User: The target is the PepSY domain-containing protein from Hyphomicrobium, possibly just one domain of it, and the binder is a nanobody.
Target sequence: MHRLHRRCTFAAALFAMLAGGFAHADDVGPETAKRLLSEGRIKPLSEILDAVRSQVAGEMLEVELELEKTGYVYELKLLRPDGKVQEIEADAASGKILKIEDDD
Starting nanobody sequence: QVQLQESGGGLVQAGGSLRLSCAASGSTSGIYLMGWYRQAPGKQRELVAAISTSGTTYYANSVKGRFTISRDNAANTVYLQMNSLKPEDTAVYYCNVYKLESTVFFEKYWGQGTQVTVSS

Folding the sequences together gives this model.
Amino acid sequence: MHRLHRRCTFAAALFAMLAGGFAHADDVGPETAKRLLSEGRIKPLSEILDAVRSQVAGEMLEVELELEKTGYVYELKLLRPDGKVQEIEADAASGKILKIEDDD
Amino acid sequence: QVQLQESGGGLVQAGGSLRLSCAASGSTSGIYLMGWYRQAPGKQRELVAAISTSGTTYYANSVKGRFTISRDNAANTVYLQMNSLKPEDTAVYYCNVYKLESTVFFEKYWGQGTQVTVSS
Repeated sequence: MHRLHRRCTFAAALFAMLAGGFAHADDVGPETAKRLLSEGRIKPLSEILDAVRSQVAGEMLEVELELEKTGYVYELKLLRPDGKVQEIEADAASGKILKIEDDD
Repeated sequence: QVQLQESGGGLVQAGGSLRLSCAASGSTSGIYLMGWYRQAPGKQRELVAAISTSGTTYYANSVKGRFTISRDNAANTVYLQMNSLKPEDTAVYYCNVYKLESTVFFEKYWGQGTQVTVSS
């Protein structure tokens, strides 16, 4: 699958392998993300966060950049003041917010 | 790099109190969230409390009303006051910080953990 099923093994994602890396495909690590940004193929994370924060107050707990069949996608998790986590997906090339939902 | 030093754990009877401290040192600019997670044997690590640079606080439902998080921004130190402790609070408590590193990435830093044991 193009997308690693982070959710199904997410409990284990607190293990060392999630820190700093998304191992298997390694399609979009930090160096690749910086190159994509410099080439104008993705929008900066700050632009995505500005759009999201107009709708949701919170602090970023996780960000992943993934290559899917439809293109690059930012996946974010935000900690809300009530202690709940909200999951957001955004098209990285256009900056369009695709989904905002509770992480349960 | 950020180094985290935890202290304040120990053994306490149910109903008692403990105060945890965690000091961050090193490259601390860009830290936007400091907090505490805990992990009991055989369970997943879970968020306990967090506090932003502006002082906004975040608590797990299981600790609301009993635990209070605070921070000293000048000392880059976060505190967790734990009152009305229950045996269910027994766990290793980990200090944690989130630091913005770039326009597309952030880093999480973890302490080594401090044991809290609440006996009945």
Structures and binding effects alike are computed predictions here, not measurements. The first mutation is V104L, in CDR3. What does V104 do, and what does leucine change?

Expert: Counting residues sequentially along each chain, the binder's V104 rests against A33 and L37 on a target helix. V104L is a poorer predicted binder than the starting design, which stays the current lead. The model finds no reliable placement for the mutant, so there are no new contacts to compare. Leucine is just as greasy but larger, so a tight fit around this position may be the problem.

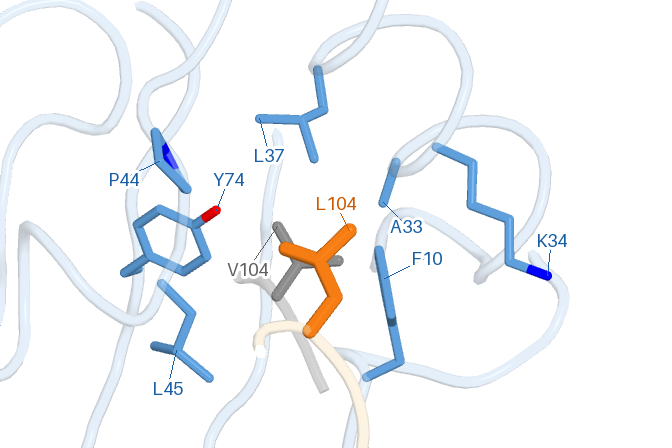
V104L, with the old side chain in gray, the new one in orange and target residues including A33, K34 and L37 in blue. Only one of the repeated predictions is pictured each time, with dashes for its possible hydrogen bonds; the description keeps to bonds found in a majority of the models.

User: Next is Y98S, also in CDR3.

Expert: Y98 lies against L61, on a target strand. Swapping it for serine is predicted to be harmful, and the current lead is unchanged. Again the modelled pose is too uncertain to read contacts from. Serine is small and polar, so it probably offers L61 much less greasy surface than tyrosine does.

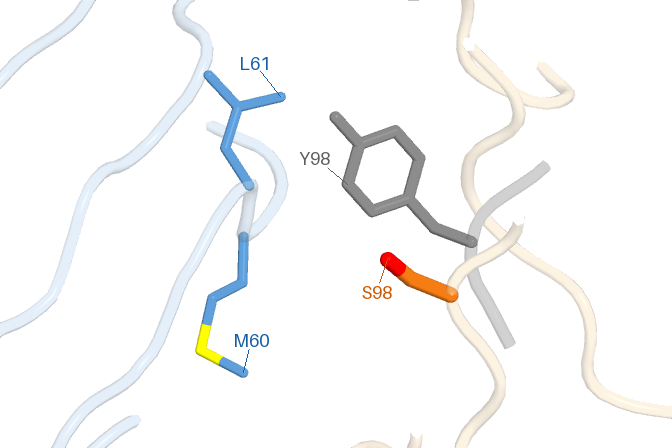
Y98S beside target residues M60 and L61.

User: And F106L? That trades an aromatic ring for a smaller aliphatic side chain.

Expert: F106 covers a stretch of the same strand: M60, L61, E62 and V63. The mutant is a better predicted binder than the starting design, so L106 is carried forward. Leucine still touches M60, E62 and V63 but gives up L61, while the binder's S52 now meets E59. A compact greasy side chain seems to suit this strand, though the contacts alone don't show why it should beat phenylalanine.

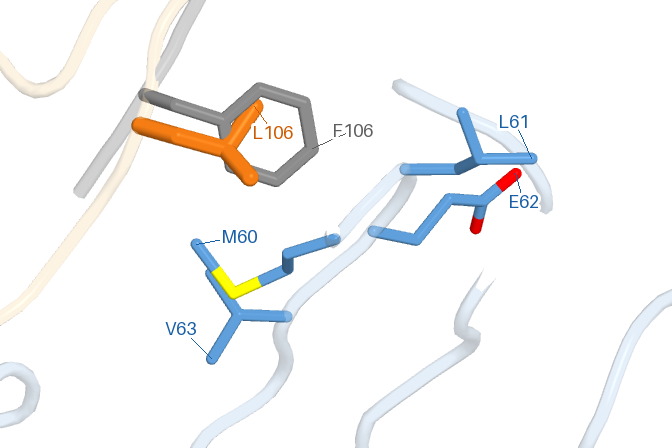
F106L against target residues M60, L61, E62 and V63.

User: With L106 in place, what about T103P?

Expert: T103 contributes through its backbone, which hydrogen-bonds to the backbone of the target's L45. Putting proline there is predicted to be helpful, and P103 joins the current lead. The backbone bond survives, and the proline ring also touches L37. That added greasy contact is a likely reason for the gain.

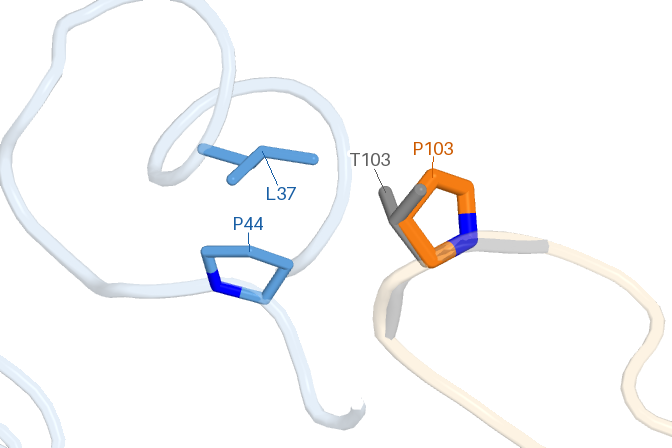
T103P near target residues L37 and P44.

User: Now a CDR1 position: Y32H.

Expert: Y32 lies against M60, and its side chain hydrogen-bonds to that residue's backbone. Histidine makes a poorer predicted binder, so Y32 stays. H32 keeps the hydrogen bond but loses the contact with M60's side chain. Elsewhere, Y58 gains a hydrogen bond to E59 and L106 reaches L61, while F105 lets go of K34. Those gains evidently don't compensate; the smaller, more polar ring may simply cover M60 less well.

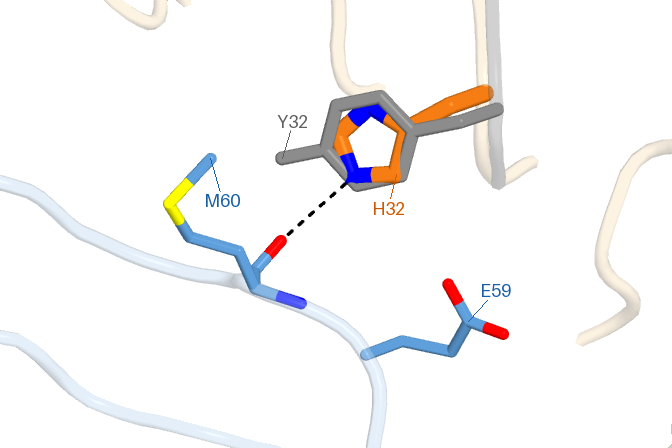
Y32H beside target residues E59 and M60.

User: Back to position 98, this time with Y98I.

Expert: The tyrosine there still sits on L61. Y98I is a better predicted binder than the current lead and replaces it. I98 holds the same L61 contact, and the surroundings shift: Y32 now touches L49, and both Y32 and Y58 hydrogen-bond to E59. S52 loses E59, and F105 loses K34. Isoleucine is a good greasy match for L61, and the new bonds to E59 may add to the benefit.

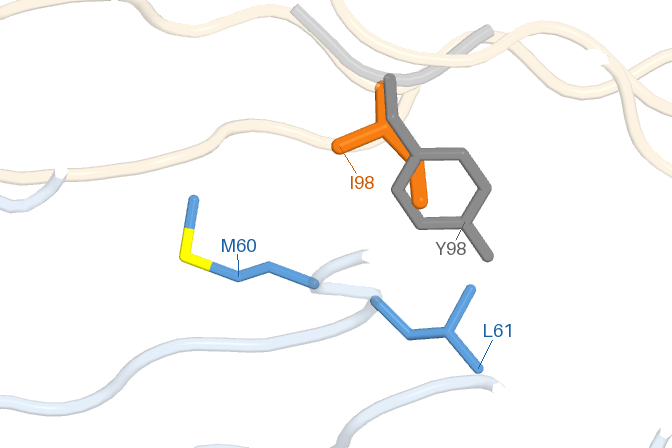
Y98I beside target residues M60 and L61.

User: Y32 has more partners now. How does Y32H look in this background?

Expert: In this lead, Y32 touches L49, E59 and M60, and hydrogen-bonds to both E59 and the backbone of M60. The histidine mutant is again predicted to be harmful, and the lead keeps its tyrosine. Only the bond to M60's backbone remains. Losing the rest of that network is a plausible cause.

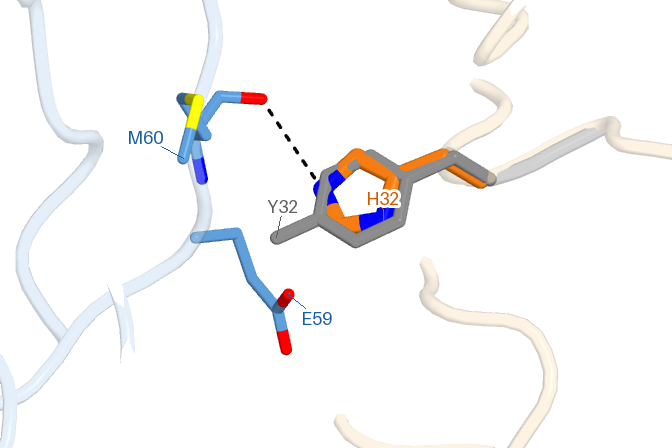
Y32H near target residues E59 and M60, with the old binder laid onto the new pose.

User: What about S102P, right beside P103?

Expert: S102 makes a small contact with K34 on the target helix. The double proline it creates comes out as a far poorer predicted binder, so S102 is kept. P102 has no lasting contact with the target. Y32 gains a hydrogen bond to R53 but leaves L49, and V104 leaves K34. Two prolines in a row probably stiffen the loop in a way that doesn't suit this surface.

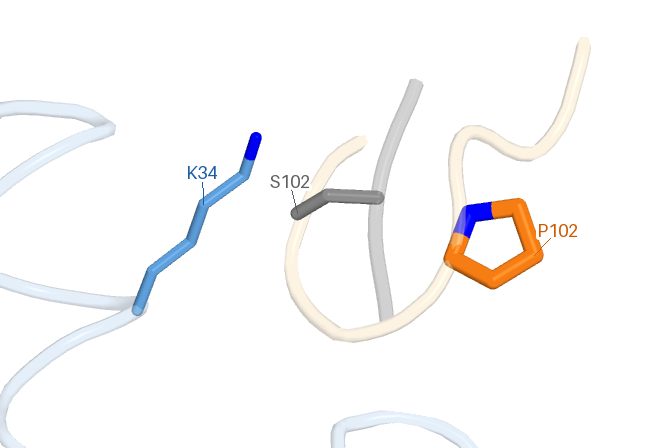
S102P beside target residue K34.

User: Does P103 still matter now that I98 is there? Try P103T, which restores the original residue.

Expert: P103 touches L37 and keeps its backbone bond to L45. Going back to threonine is predicted to be harmful, so proline remains in the current lead. T103 retains the backbone bond but not the L37 contact, and K108 no longer touches E62. This mirrors the earlier change from threonine to proline, and the L37 contact is again the likely difference.

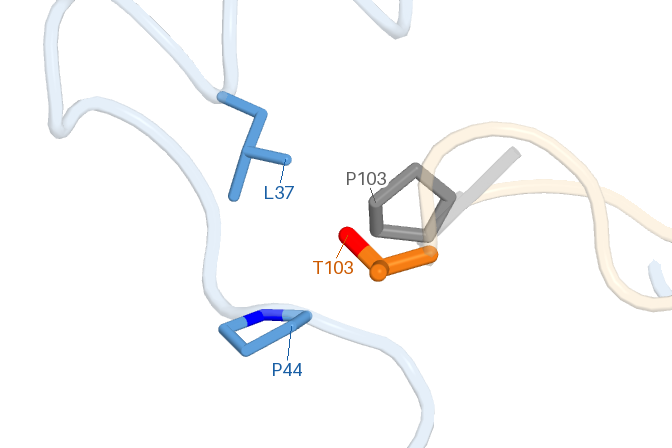
P103T near target residues L37 and P44.

User: Y32F removes only the hydroxyl from Y32. What does that do?

Expert: The tyrosine uses both its ring and its hydroxyl, touching L49, E59 and M60 and bonding to E59 and the backbone of M60. Phenylalanine gives a poorer predicted binder, and the lead doesn't change. F32 touches M60 alone. S52 picks up E59, but Y58 loses its hydrogen bond there. Phenylalanine can't make the hydroxyl's hydrogen bonds, which probably explains much of the loss.

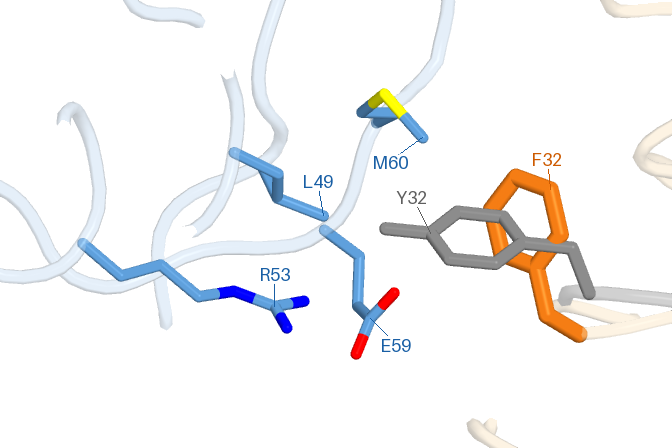
Y32F among target residues L49, R53, E59 and M60.

User: Then Y32D, which puts a negative charge at that spot?

Expert: It would replace the same set of contacts with L49, E59 and M60. The predicted effect is strongly harmful, and Y32 stays in the lead. D32 ends up close to E59, and two negative charges repel each other. It also lacks the ring that covered M60.

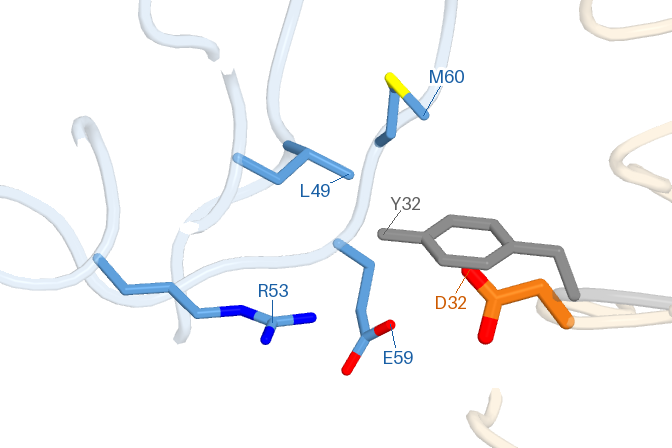
Y32D among target residues L49, R53, E59 and M60.

User: Position 106 faces E62. Could a positive charge work there, as in L106R?

Expert: L106 rests on M60, E62 and V63. Arginine is a far poorer predicted binder than the current lead, which keeps leucine. The model can't settle on a pose, so it's unclear whether R106 ever meets E62. The likely trouble is a long, charged side chain where M60 and V63 favor a greasy one.

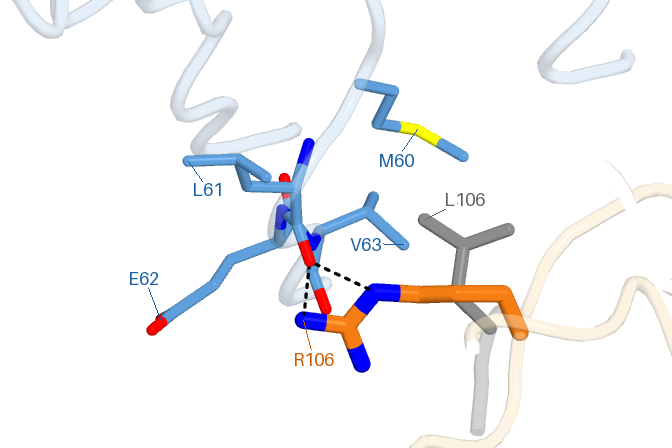
L106R against target residues M60, L61, E62 and V63.

User: In CDR2, what happens with Y58H?

Expert: Y58 is a broad anchor: it touches E59, L79, R80 and P81, and hydrogen-bonds to E59. Histidine is predicted to be harmful here, so the tyrosine is retained. H58 still touches L79 and gains a hydrogen bond to the backbone of R80, but its other contacts go, as does Y32's with L49. The smaller ring probably can't span the same patch.

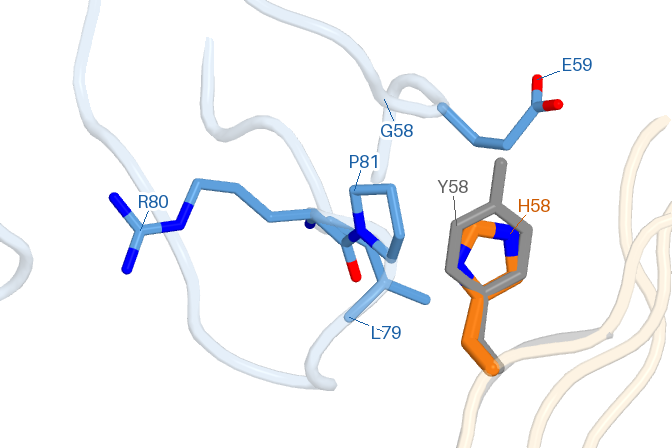
Y58H among target residues G58, E59, L79, R80 and P81.

User: And L106Q, which is polar but uncharged?

Expert: The leucine's partners are still M60, E62 and V63. This mutant is a much poorer predicted binder, and L106 stays. Q106 holds on to E62 and V63 but loses M60. S52 reaches E59 and K108 hydrogen-bonds to the backbone of L61, yet Y32 loses both L49 and E59. Glutamine's polar end is probably a poor match for the greasy part of this strand.

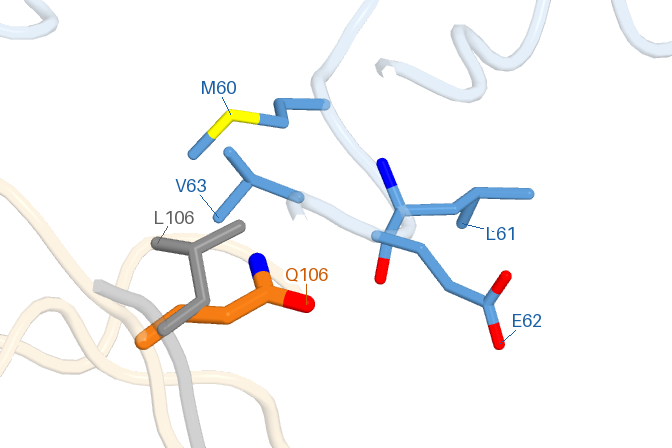
L106Q against target residues M60, L61, E62 and V63.

User: What if position 103 gets a greasy residue without proline's ring, as in P103V?

Expert: P103 offers its contact with L37 and the backbone bond to L45. Valine is predicted to be strongly harmful, so the current lead keeps proline. V103 preserves the backbone bond but touches P44 instead of L37, and K108 loses E62. Greasiness alone doesn't seem to be enough; proline's rigidity may matter too.

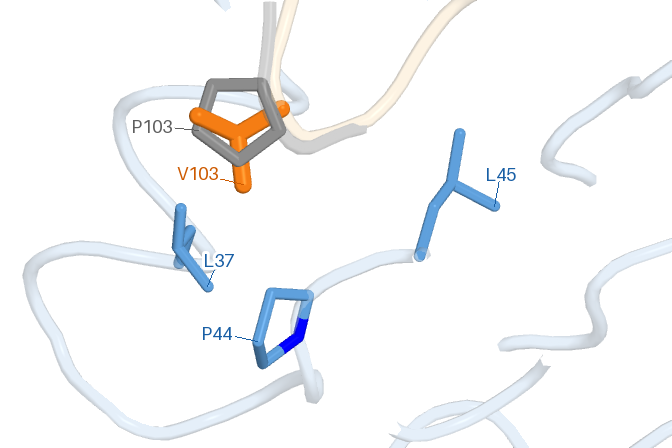
P103V near target residues L37, P44 and L45.

User: Next is V104H.

Expert: In the current lead, V104 nestles among A33, K34, L37 and I42. Histidine makes a far poorer predicted binder, and V104 remains. No dependable pose emerges, so the contacts can't explain the loss. A bulkier, more polar ring is likely to be unwelcome in such greasy surroundings.

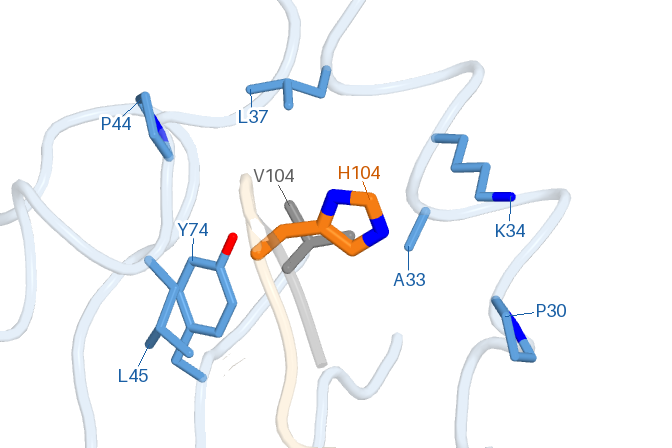
V104H among target residues including A33, K34, L37 and P44.

User: One residue along, how about F105H?

Expert: F105 touches P30, near the start of the target helix. The histidine mutant is a better predicted binder and becomes the current lead. H105 touches P30 just as the phenylalanine did, so the contacts don't explain the improvement. One possibility is that a more polar ring is better suited to a spot with so few greasy neighbors.

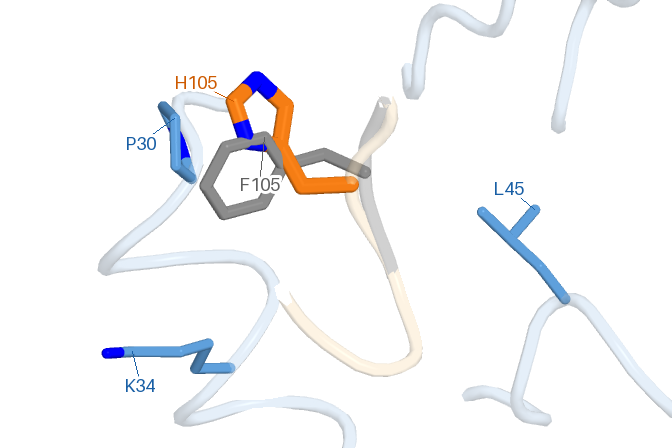
F105H near target residues P30, K34 and L45.

User: With H105 carried forward, what does Y58D do?

Expert: It removes the tyrosine that touches E59, L79, R80 and P81 and bonds to E59. The outcome is a far poorer predicted binder, so Y58 stays. D58 forms a salt bridge with R53, but the whole nanobody settles in a different pose. One new charge pair apparently doesn't make up for losing the broad aromatic contact.

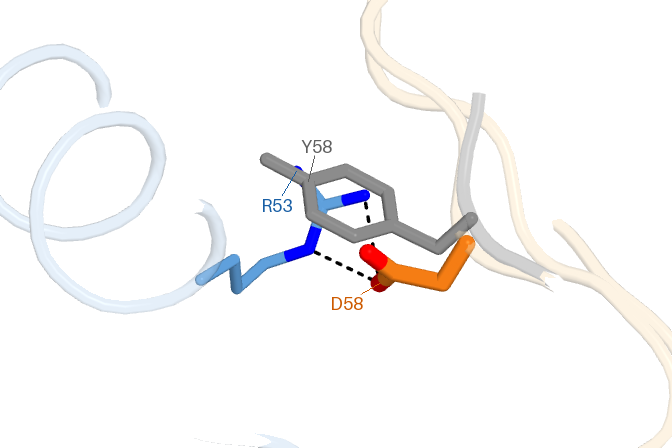
Y58D beside target residue R53, with the old binder laid onto the new pose.

User: And P103V again, now alongside H105?

Expert: P103 still touches L37 and bonds through its backbone to L45. Valine is once more predicted to be strongly harmful, leaving the current lead as it is. This time V103 touches both L37 and P44 and keeps the backbone bond, so the visible contacts don't account for the loss. The absence of proline's rigid ring remains a possible reason.

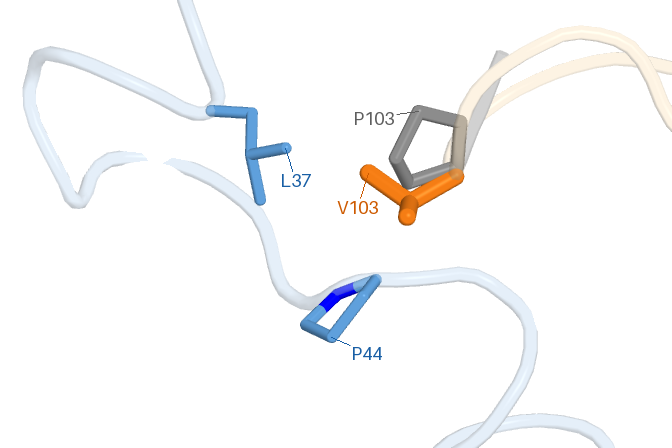
P103V near target residues L37 and P44.

User: Which design is best overall?

Expert: It's the current lead, carrying F106L, T103P, Y98I and F105H, and it's a far better predicted binder than the starting design.
Final nanobody sequence: QVQLQESGGGLVQAGGSLRLSCAASGSTSGIYLMGWYRQAPGKQRELVAAISTSGTTYYANSVKGRFTISRDNAANTVYLQMNSLKPEDTAVYYCNVIKLESPVHLEKYWGQGTQVTVSS

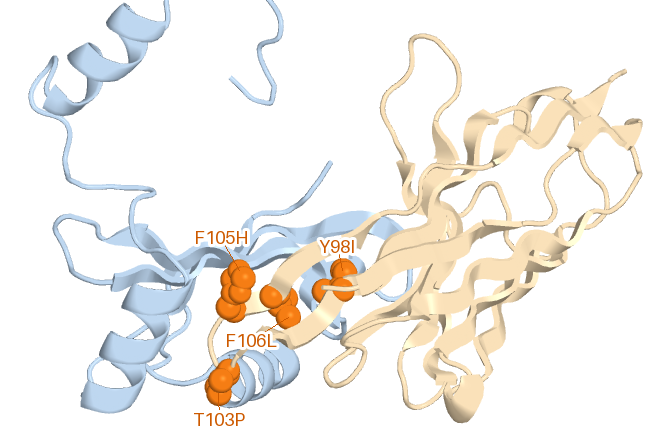
The whole final complex, with the target in pale blue, the binder in pale orange and the side chains that differ from the start as orange spheres.

User: So what does this target want from a binder?

Expert: The predictions favor a greasy CDR3 flanked by two tyrosines. Position 106 wants a compact aliphatic residue against M60 and V63: leucine is favored over phenylalanine, while arginine and glutamine fare much worse. Position 98 wants a greasy partner for L61, with isoleucine ahead of tyrosine and serine a poor choice. Position 104 favors valine by the helix, over both larger leucine and polar histidine.

Position 103 favors proline over threonine and valine, but a second proline at 102 is strongly disfavored. Histidine is preferred to phenylalanine at 105, for reasons the contacts leave open.

Y32 and Y58 each combine a ring with a hydrogen bond to E59, and no replacement tried at either position matches tyrosine. Aspartate is especially poor at both, and at 32 it sits close to E59's like charge. K108 forms a salt bridge with E62 in the final model, though no mutation tests it. Above all, the predictions advise against putting polar or charged side chains where the target is greasy, and against trading a broad contact for a single new bond.